# Swapping side chains on a minibinder for a C40 peptidase

Our target was a C40 family peptidase from Leptotrichia.

Target sequence: MTSSGAASTAVRDQIISFAQTKLGSPYVWGATGPNTFDCSGFVGYVFKKAANVSLPRVSSSQATFKPRISSMNMTKGDLVFFETTGKGRISHVGIYMGNRQFIHASSGSRRVTVSSLDSNFYNKTFRWAINPFSS

Starting minibinder: SRERAAKAELRRLWRRGERLERRAKAGAAKSRAFQRDAREFERDIRKLMRVVYRLPPGNAKLRLIYSLDLLLTDLREAKAQ

Predicted structure:
Amino acid sequence: MTSSGAASTAVRDQIISFAQTKLGSPYVWGATGPNTFDCSGFVGYVFKKAANVSLPRVSSSQATFKPRISSMNMTKGDLVFFETTGKGRISHVGIYMGNRQFIHASSGSRRVTVSSLDSNFYNKTFRWAINPFSS
Amino acid sequence: SRERAAKAELRRLWRRGERLERRAKAGAAKSRAFQRDAREFERDIRKLMRVVYRLPPGNAKLRLIYSLDLLLTDLREAKAQ
Repeated sequence: MTSSGAASTAVRDQIISFAQTKLGSPYVWGATGPNTFDCSGFVGYVFKKAANVSLPRVSSSQATFKPRISSMNMTKGDLVFFETTGKGRISHVGIYMGNRQFIHASSGSRRVTVSSLDSNFYNKTFRWAINPFSS
Repeated sequence: SRERAAKAELRRLWRRGERLERRAKAGAAKSRAFQRDAREFERDIRKLMRVVYRLPPGNAKLRLIYSLDLLLTDLREAKAQ
């Protein structure tokens, strides 16, 4: 049971728990659930189902709908954004789980999986985070 | 190498995508010619994606995969013009 001041923590735990139920679900470009996902479709599905929060459909819009936060200020349930192509646009998104880990629908792994912000690829491509509950 | 060949094909696809984007912005997105070219483009993207998935793990493979995903997204946007 949580007070209104701790509701964000409880909701964030619900988001992470629900996201984890989708581990192993196949990556399919353009998919938004319930059983297959692309990166932004996964995040949108999880937030809608676990928290009744509607997010923009594409990762580049998800990356700008709230103020940016640095990686030093992330808490579980924040969104993490990457530029993965070298073209200068946000192209990938995941949900921060704490401990420098994030859950995402990964085209590279072909499934919903957990990856590390300290891995070579994701460390180099990380750009910023968003608190999706900020005002 | 298969990696080098995939990178070269991605560059060609990227240029085709830019031309399709310009045609869509110029008002051609509903034309039969554009719709046909867009279907062929998507087919070619998916064909390269299958080749890229067979590459050894590494950053180059991931960049190629994510780049092909972005091309699909850009094509969807162009078709919706």

Every structure and outcome here was computed, and none comes from a binding measurement.

## 1. N59Q and S67I

We began with N59Q and S67I, and predicted binding was far weaker than for the baseline, our best design so far. Binder N59 had hydrogen-bonded to target N120 and rested against F121, while binder S67 met target T85. The variant could not be placed reliably, so its contacts offered no explanation.

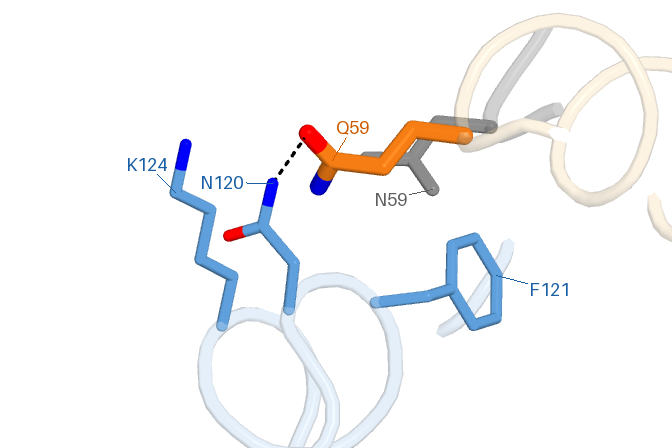
Binder swap N59Q near target N120, F121 and K124, with the old side chain gray, the new one orange and target residues blue. In every panel, a dashed line is a polar contact in that particular model; the description keeps to bonds found in a majority of the models.

## 2. L62F and R76M

Together, L62F and R76M were predicted to diminish binding sharply. The new ring kept leucine's contact with target F121 and reached G108, while methionine stayed against target W29. However, binder Y53 lost its hydrogen bonds to target S107, perhaps because the ring crowded that loop.

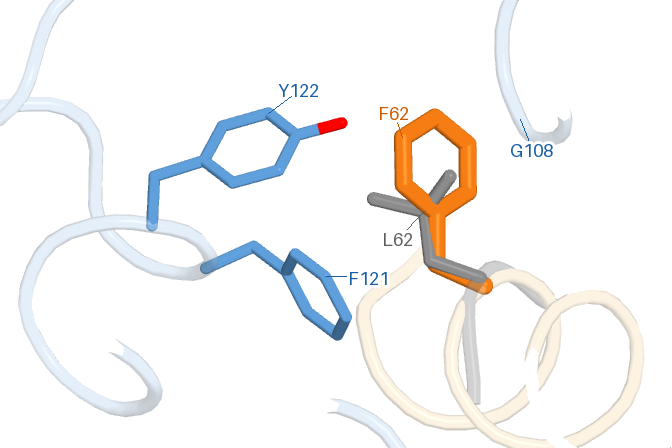
L62F beside target G108, F121 and Y122.

## 3. W14R and N59E

W14R with N59E gave a much poorer predicted binder. Arginine put a positive charge beside target K87, where tryptophan had lain, plausibly causing repulsion. Glutamate gained a salt bridge to target K124 but lost the hydrogen bond to N120. Either swap could have been responsible.

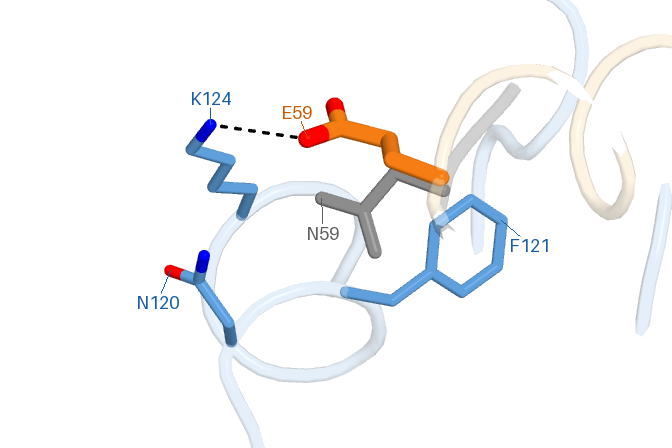
N59E with target N120, F121 and K124.

## 4. R76W

On its own, R76W was predicted to be tolerated. Tryptophan kept the contact with target W29 and removed a positive charge near target R57. That brought no clear gain, so the baseline stayed.

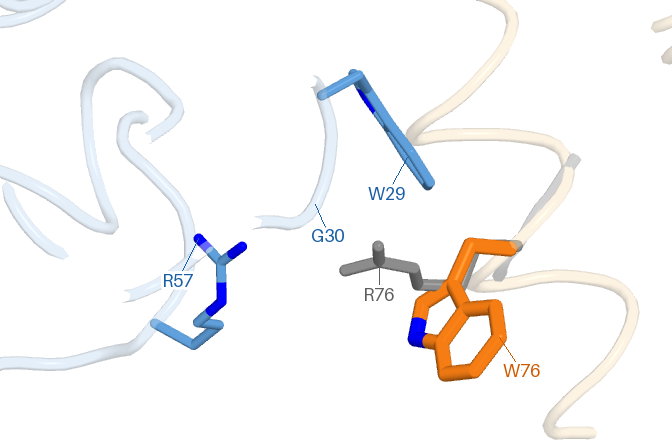
R76W near target W29, G30 and R57.

## 5. L62F and R76T

With L62F and R76T, the modelled interaction got far weaker. Threonine still touched target W29, but binder D69 lost its backbone hydrogen bond there. Once again, F62 reached target G108 and binder Y53 let go of S107. Since position 76 had accepted tryptophan, suspicion fell on the shared L62F, though it was never tried alone.

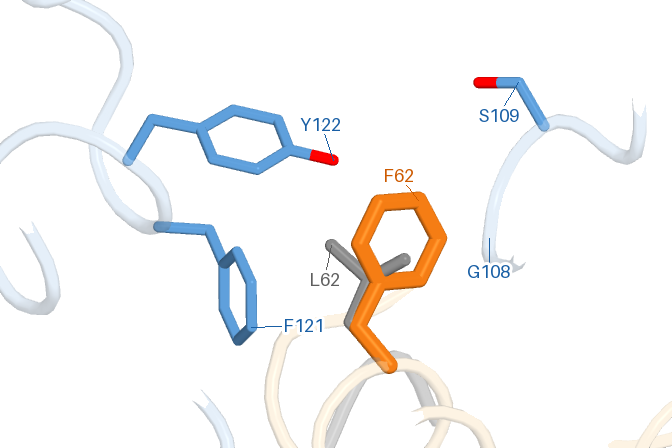
L62F among target G108, S109, F121 and Y122.

## 6. R46N

R46N left predicted binding essentially unchanged and was not kept. The arginine, on the binder's second helix, had only grazed target W29, and asparagine made no lasting contact. Apparently there was little to lose.

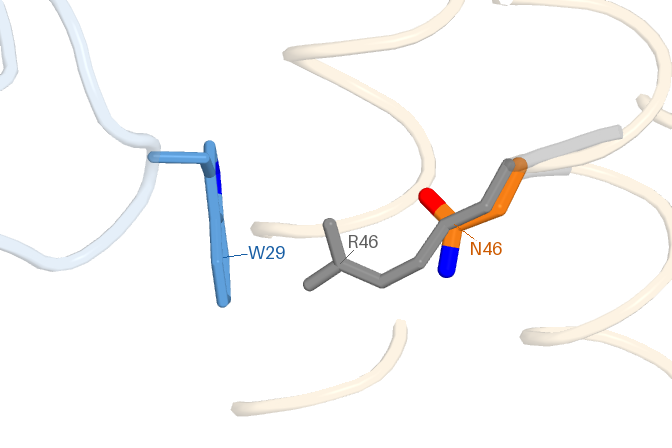
R46N and target W29.

## 7. Y66E and D74S

The pair Y66E and D74S was predicted to be severely damaging. Binder Y66 had nestled against target T84, H92 and F121 and hydrogen-bonded to Y122, and binder D74 had formed a salt bridge with target R89. No dependable pose emerged, but a carboxylate would seem a poor substitute for a ring among those aromatic neighbours.

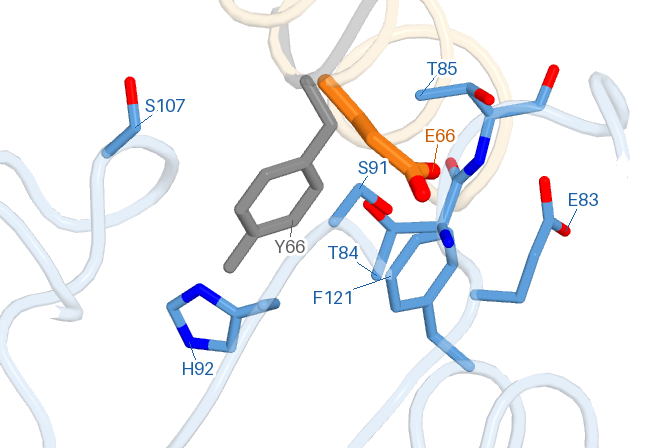
Y66E, with the variant laid onto the earlier design's pose, near target T84, H92 and F121.

## 8. I65F

Next came I65F, and the modelled interaction held about level. Like isoleucine, phenylalanine lay against target S107 and G108, and it added contact with R110 and a backbone hydrogen bond to S107. Binder Y53 lost its own bonds to S107, so gains and losses may have cancelled. The baseline kept I65.

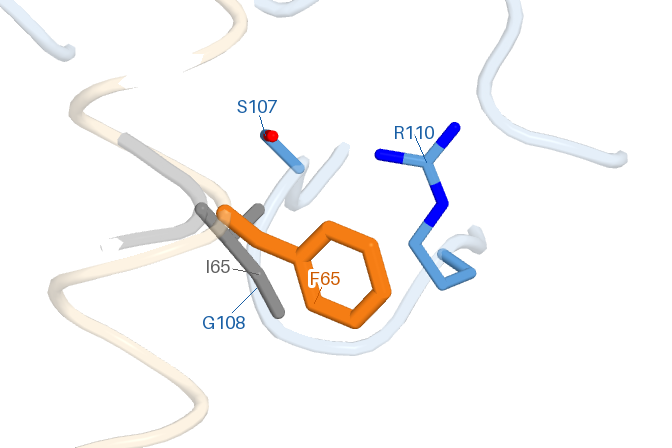
I65F against target S107, G108 and R110.

## 9. L70I

After the single swap L70I, predicted binding was far weaker. Leucine had leaned on target T85 and R89, whereas isoleucine met S91 instead, and binder Y53 lost a hydrogen bond to target S107. The two side chains are isomers, so shape probably mattered: isoleucine branches closer to the backbone.

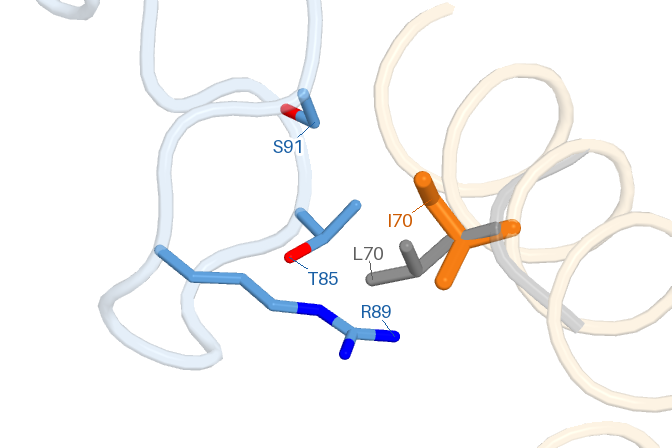
L70I with target T85, R89 and S91.

## 10. R63V and D74Y

R63V and D74Y were predicted to boost binding, and both entered the baseline. Valine preserved the contact with target T85. Tyrosine gave up aspartate's salt bridge to target R89 and lay against that arginine, while binder E77 took over the charge pairing. R89 thus had both an aromatic and an acidic partner, a plausible benefit, although neither swap was tested separately.

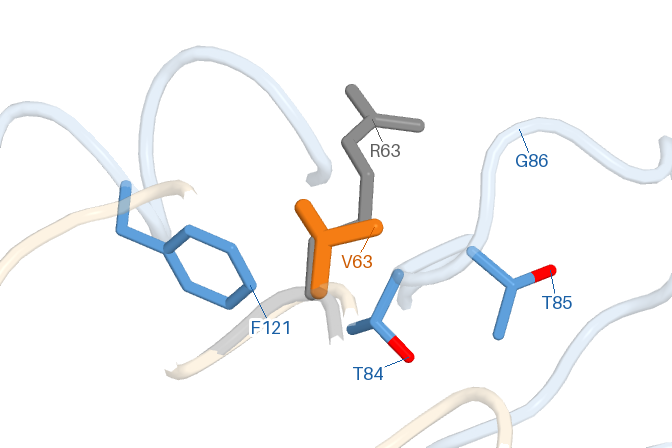
R63V near target T84, T85, G86 and F121.

## 11. L62V and I65V

Introducing L62V and I65V made the modelled interaction much weaker. Binder L62 had touched target F121, and binder I65 had covered S107 and G108. The shorter valines may have fallen short of these surfaces, but the pose was too uncertain to tell.

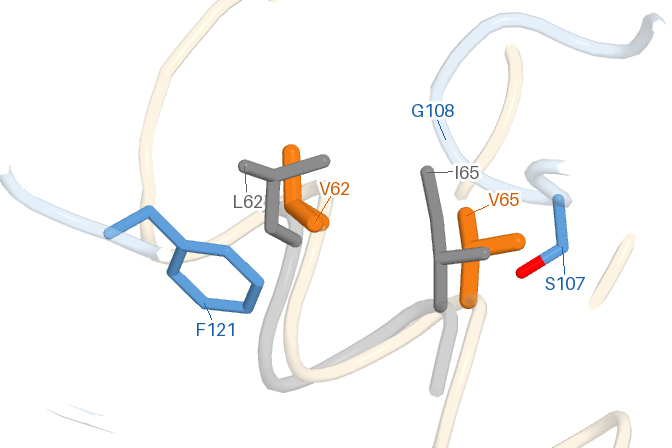
I65V and L62V by target S107, G108 and F121.

## 12. Y53T and Y74W

A far poorer predicted binder came from Y53T with Y74W. Neither new residue held steady contact with the target. Threonine, probably too short, lost tyrosine's hydrogen bonds to target S107 and its contact with R110. Meanwhile, target R89 lost both the ring at binder position 74 and the salt bridge from E77.

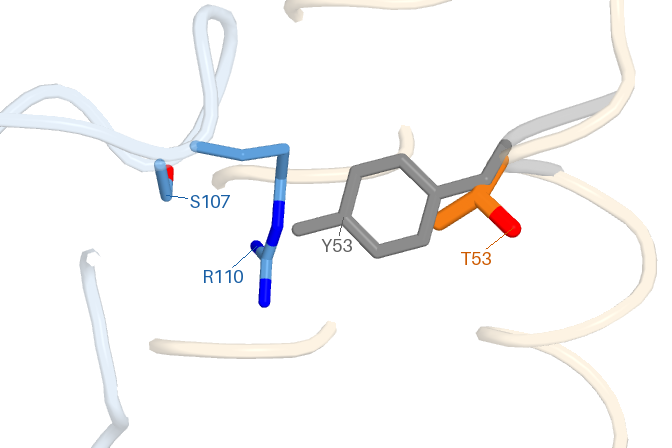
Y53T with target S107 and R110.

## 13. S67Q

S67Q was predicted to diminish binding. Glutamine kept serine's contact with target T85 and added a hydrogen bond to its backbone, and binder L70 now reached target K87. The contacts did not explain the decline, a reminder that an extra hydrogen bond need not help.

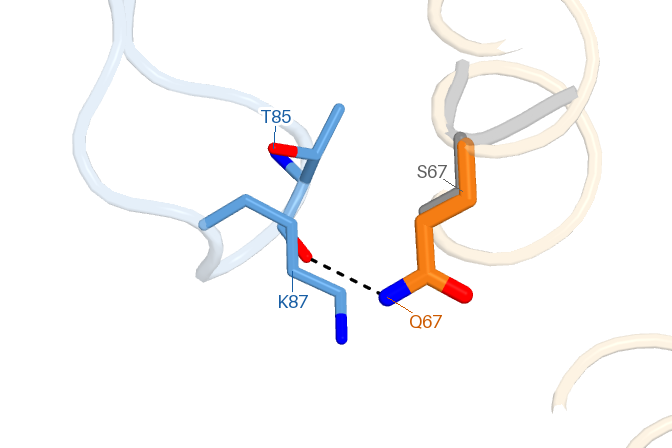
S67Q near target T85 and K87.

## 14. Y66K and L72M

Predicted binding became far weaker with Y66K and L72M. Lysine replaced the ring that had sat against target T84, H92 and F121, and methionine replaced a leucine touching target W29. The variant had no trustworthy pose. Both charged replacements for Y66 had now accompanied large predicted losses, though each came with another swap.

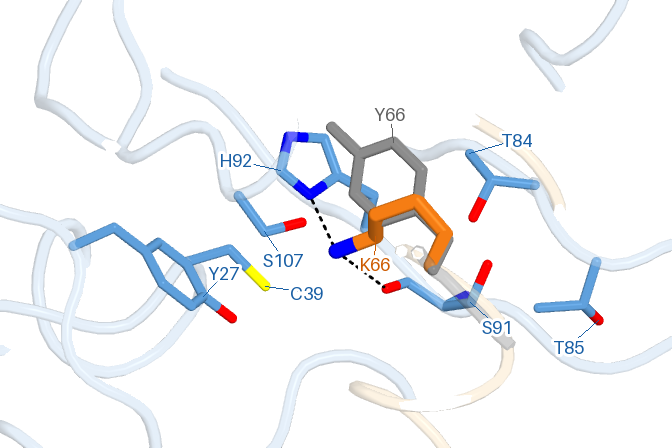
Y66K amid target Y27, T84, T85, H92 and S107.

## 15. L70W and Y74W

The double swap L70W and Y74W was predicted to be highly damaging. W70 still met target T85 and R89, but W74 lost tyrosine's hold on R89. Elsewhere, binder Y53 and D69 each lost hydrogen bonding, to target S107 and W29 respectively. The bulkier rings may have shifted the binder's seating.

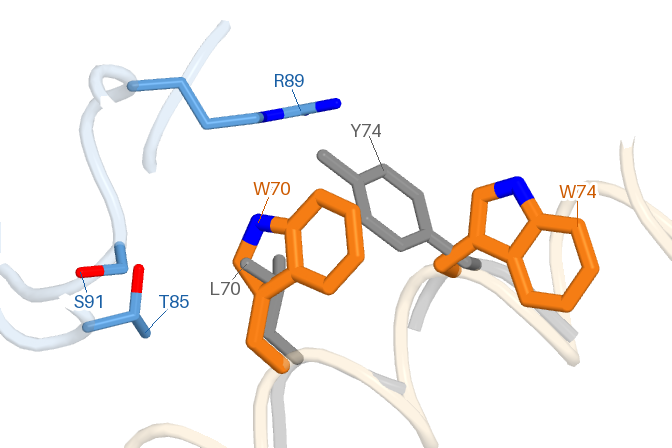
L70W and Y74W around target T85, R89 and S91.

## 16. I65A and L72S

I65A with L72S made little difference to predicted binding, and the baseline stood. Alanine only brushed target S107 and G108, while serine still met target W29. Hydrogen bonds from binder Y53 to S107 and from D69 to W29 disappeared, but binder I45, R46 and M49 now leaned on W29, perhaps compensating.

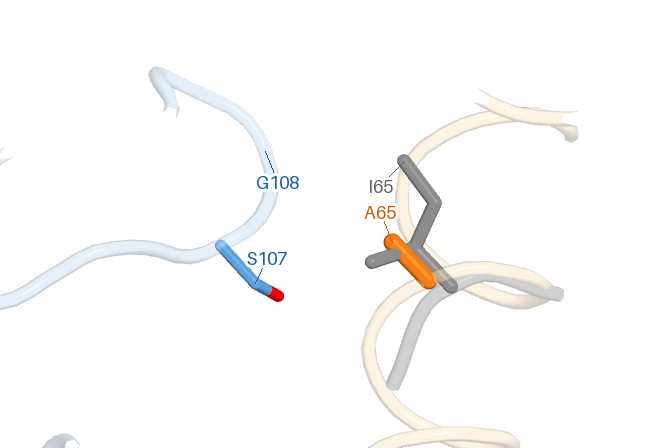
I65A beside target S107 and G108.

## 17. M49K

With M49K, predicted binding was stronger, and the swap was carried forward. Methionine had made no persistent target contact, and lysine only skimmed target Y27 and S107. Binder I65 even lost touch with target G108, as did binder D69 with the ring of Y27. These contacts left the gain unexplained.

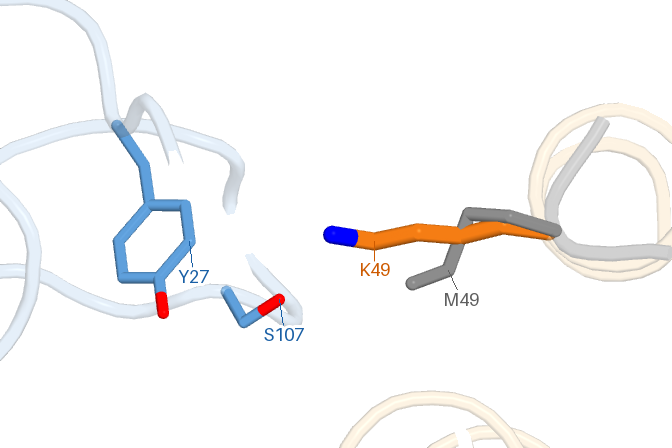
M49K near target Y27 and S107.

## 18. G17S and N59D

G17S and N59D were predicted to be advantageous, and both joined the baseline. Aspartate kept asparagine's hydrogen bond to target N120 and contact with F121, and added a salt bridge to K124. Glutamate had made that bridge but lost N120, so the shorter acid seemed a better fit. The contacts lost in step 17 also returned. Position 17 stayed off the interface, although serine might have contributed by steadying the binder's first helix.

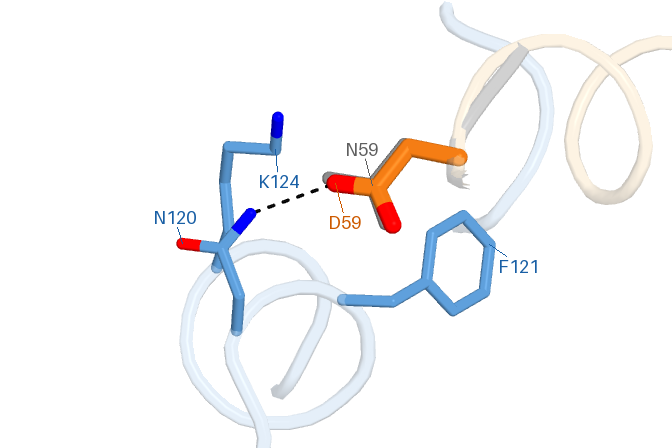
N59D with target N120, F121 and K124.

## What this target wants

The best design carried G17S, M49K, N59D, R63V and D74Y. It was a far better predicted binder than the start, with a confidently modelled interface.

Final minibinder: SRERAAKAELRRLWRRSERLERRAKAGAAKSRAFQRDAREFERDIRKLKRVVYRLPPGDAKLVLIYSLDLLLTYLREAKAQ

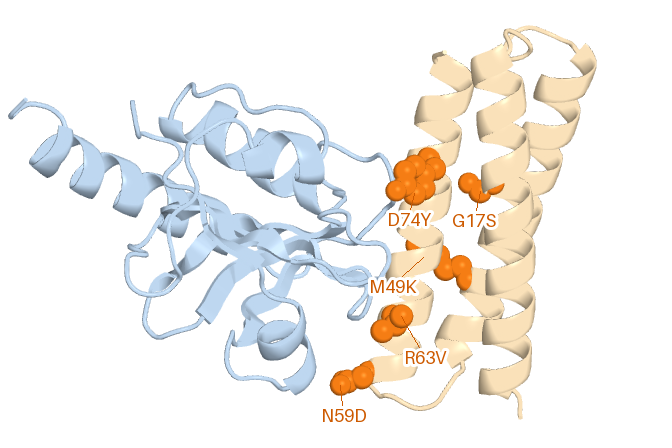
The whole final complex, with the target pale blue, the binder pale orange and side chains that differ from the start as orange spheres.

The binder's third helix carried most of the interface. There, the predictions favored tyrosine at 66 against target H92 and F121, leucine at 62 beside F121, and leucine at 70 across T85 and R89. They also favored a short acid at 59 for target N120 and K124, and tyrosine at 74, accompanied by V63, with E77 pairing with target R89. Binder D69 and T73 supplied hydrogen bonds around target Y27, W29 and S107, but were never varied.

On the other helices, the predictions favored lysine at 49 and keeping W14 against target K87 and Y53 against S107, although Y53's hydrogen bonds could be lost without a net penalty. Binder positions 46, 65, 72 and 76 each accepted some change.

The clearest swaps to avoid were L70I and, less severely, S67Q. On evidence from pairs alone, the predictions also argued against charge at 66, phenylalanine or valine at 62, tryptophan at 74 and a positive side chain facing target K87.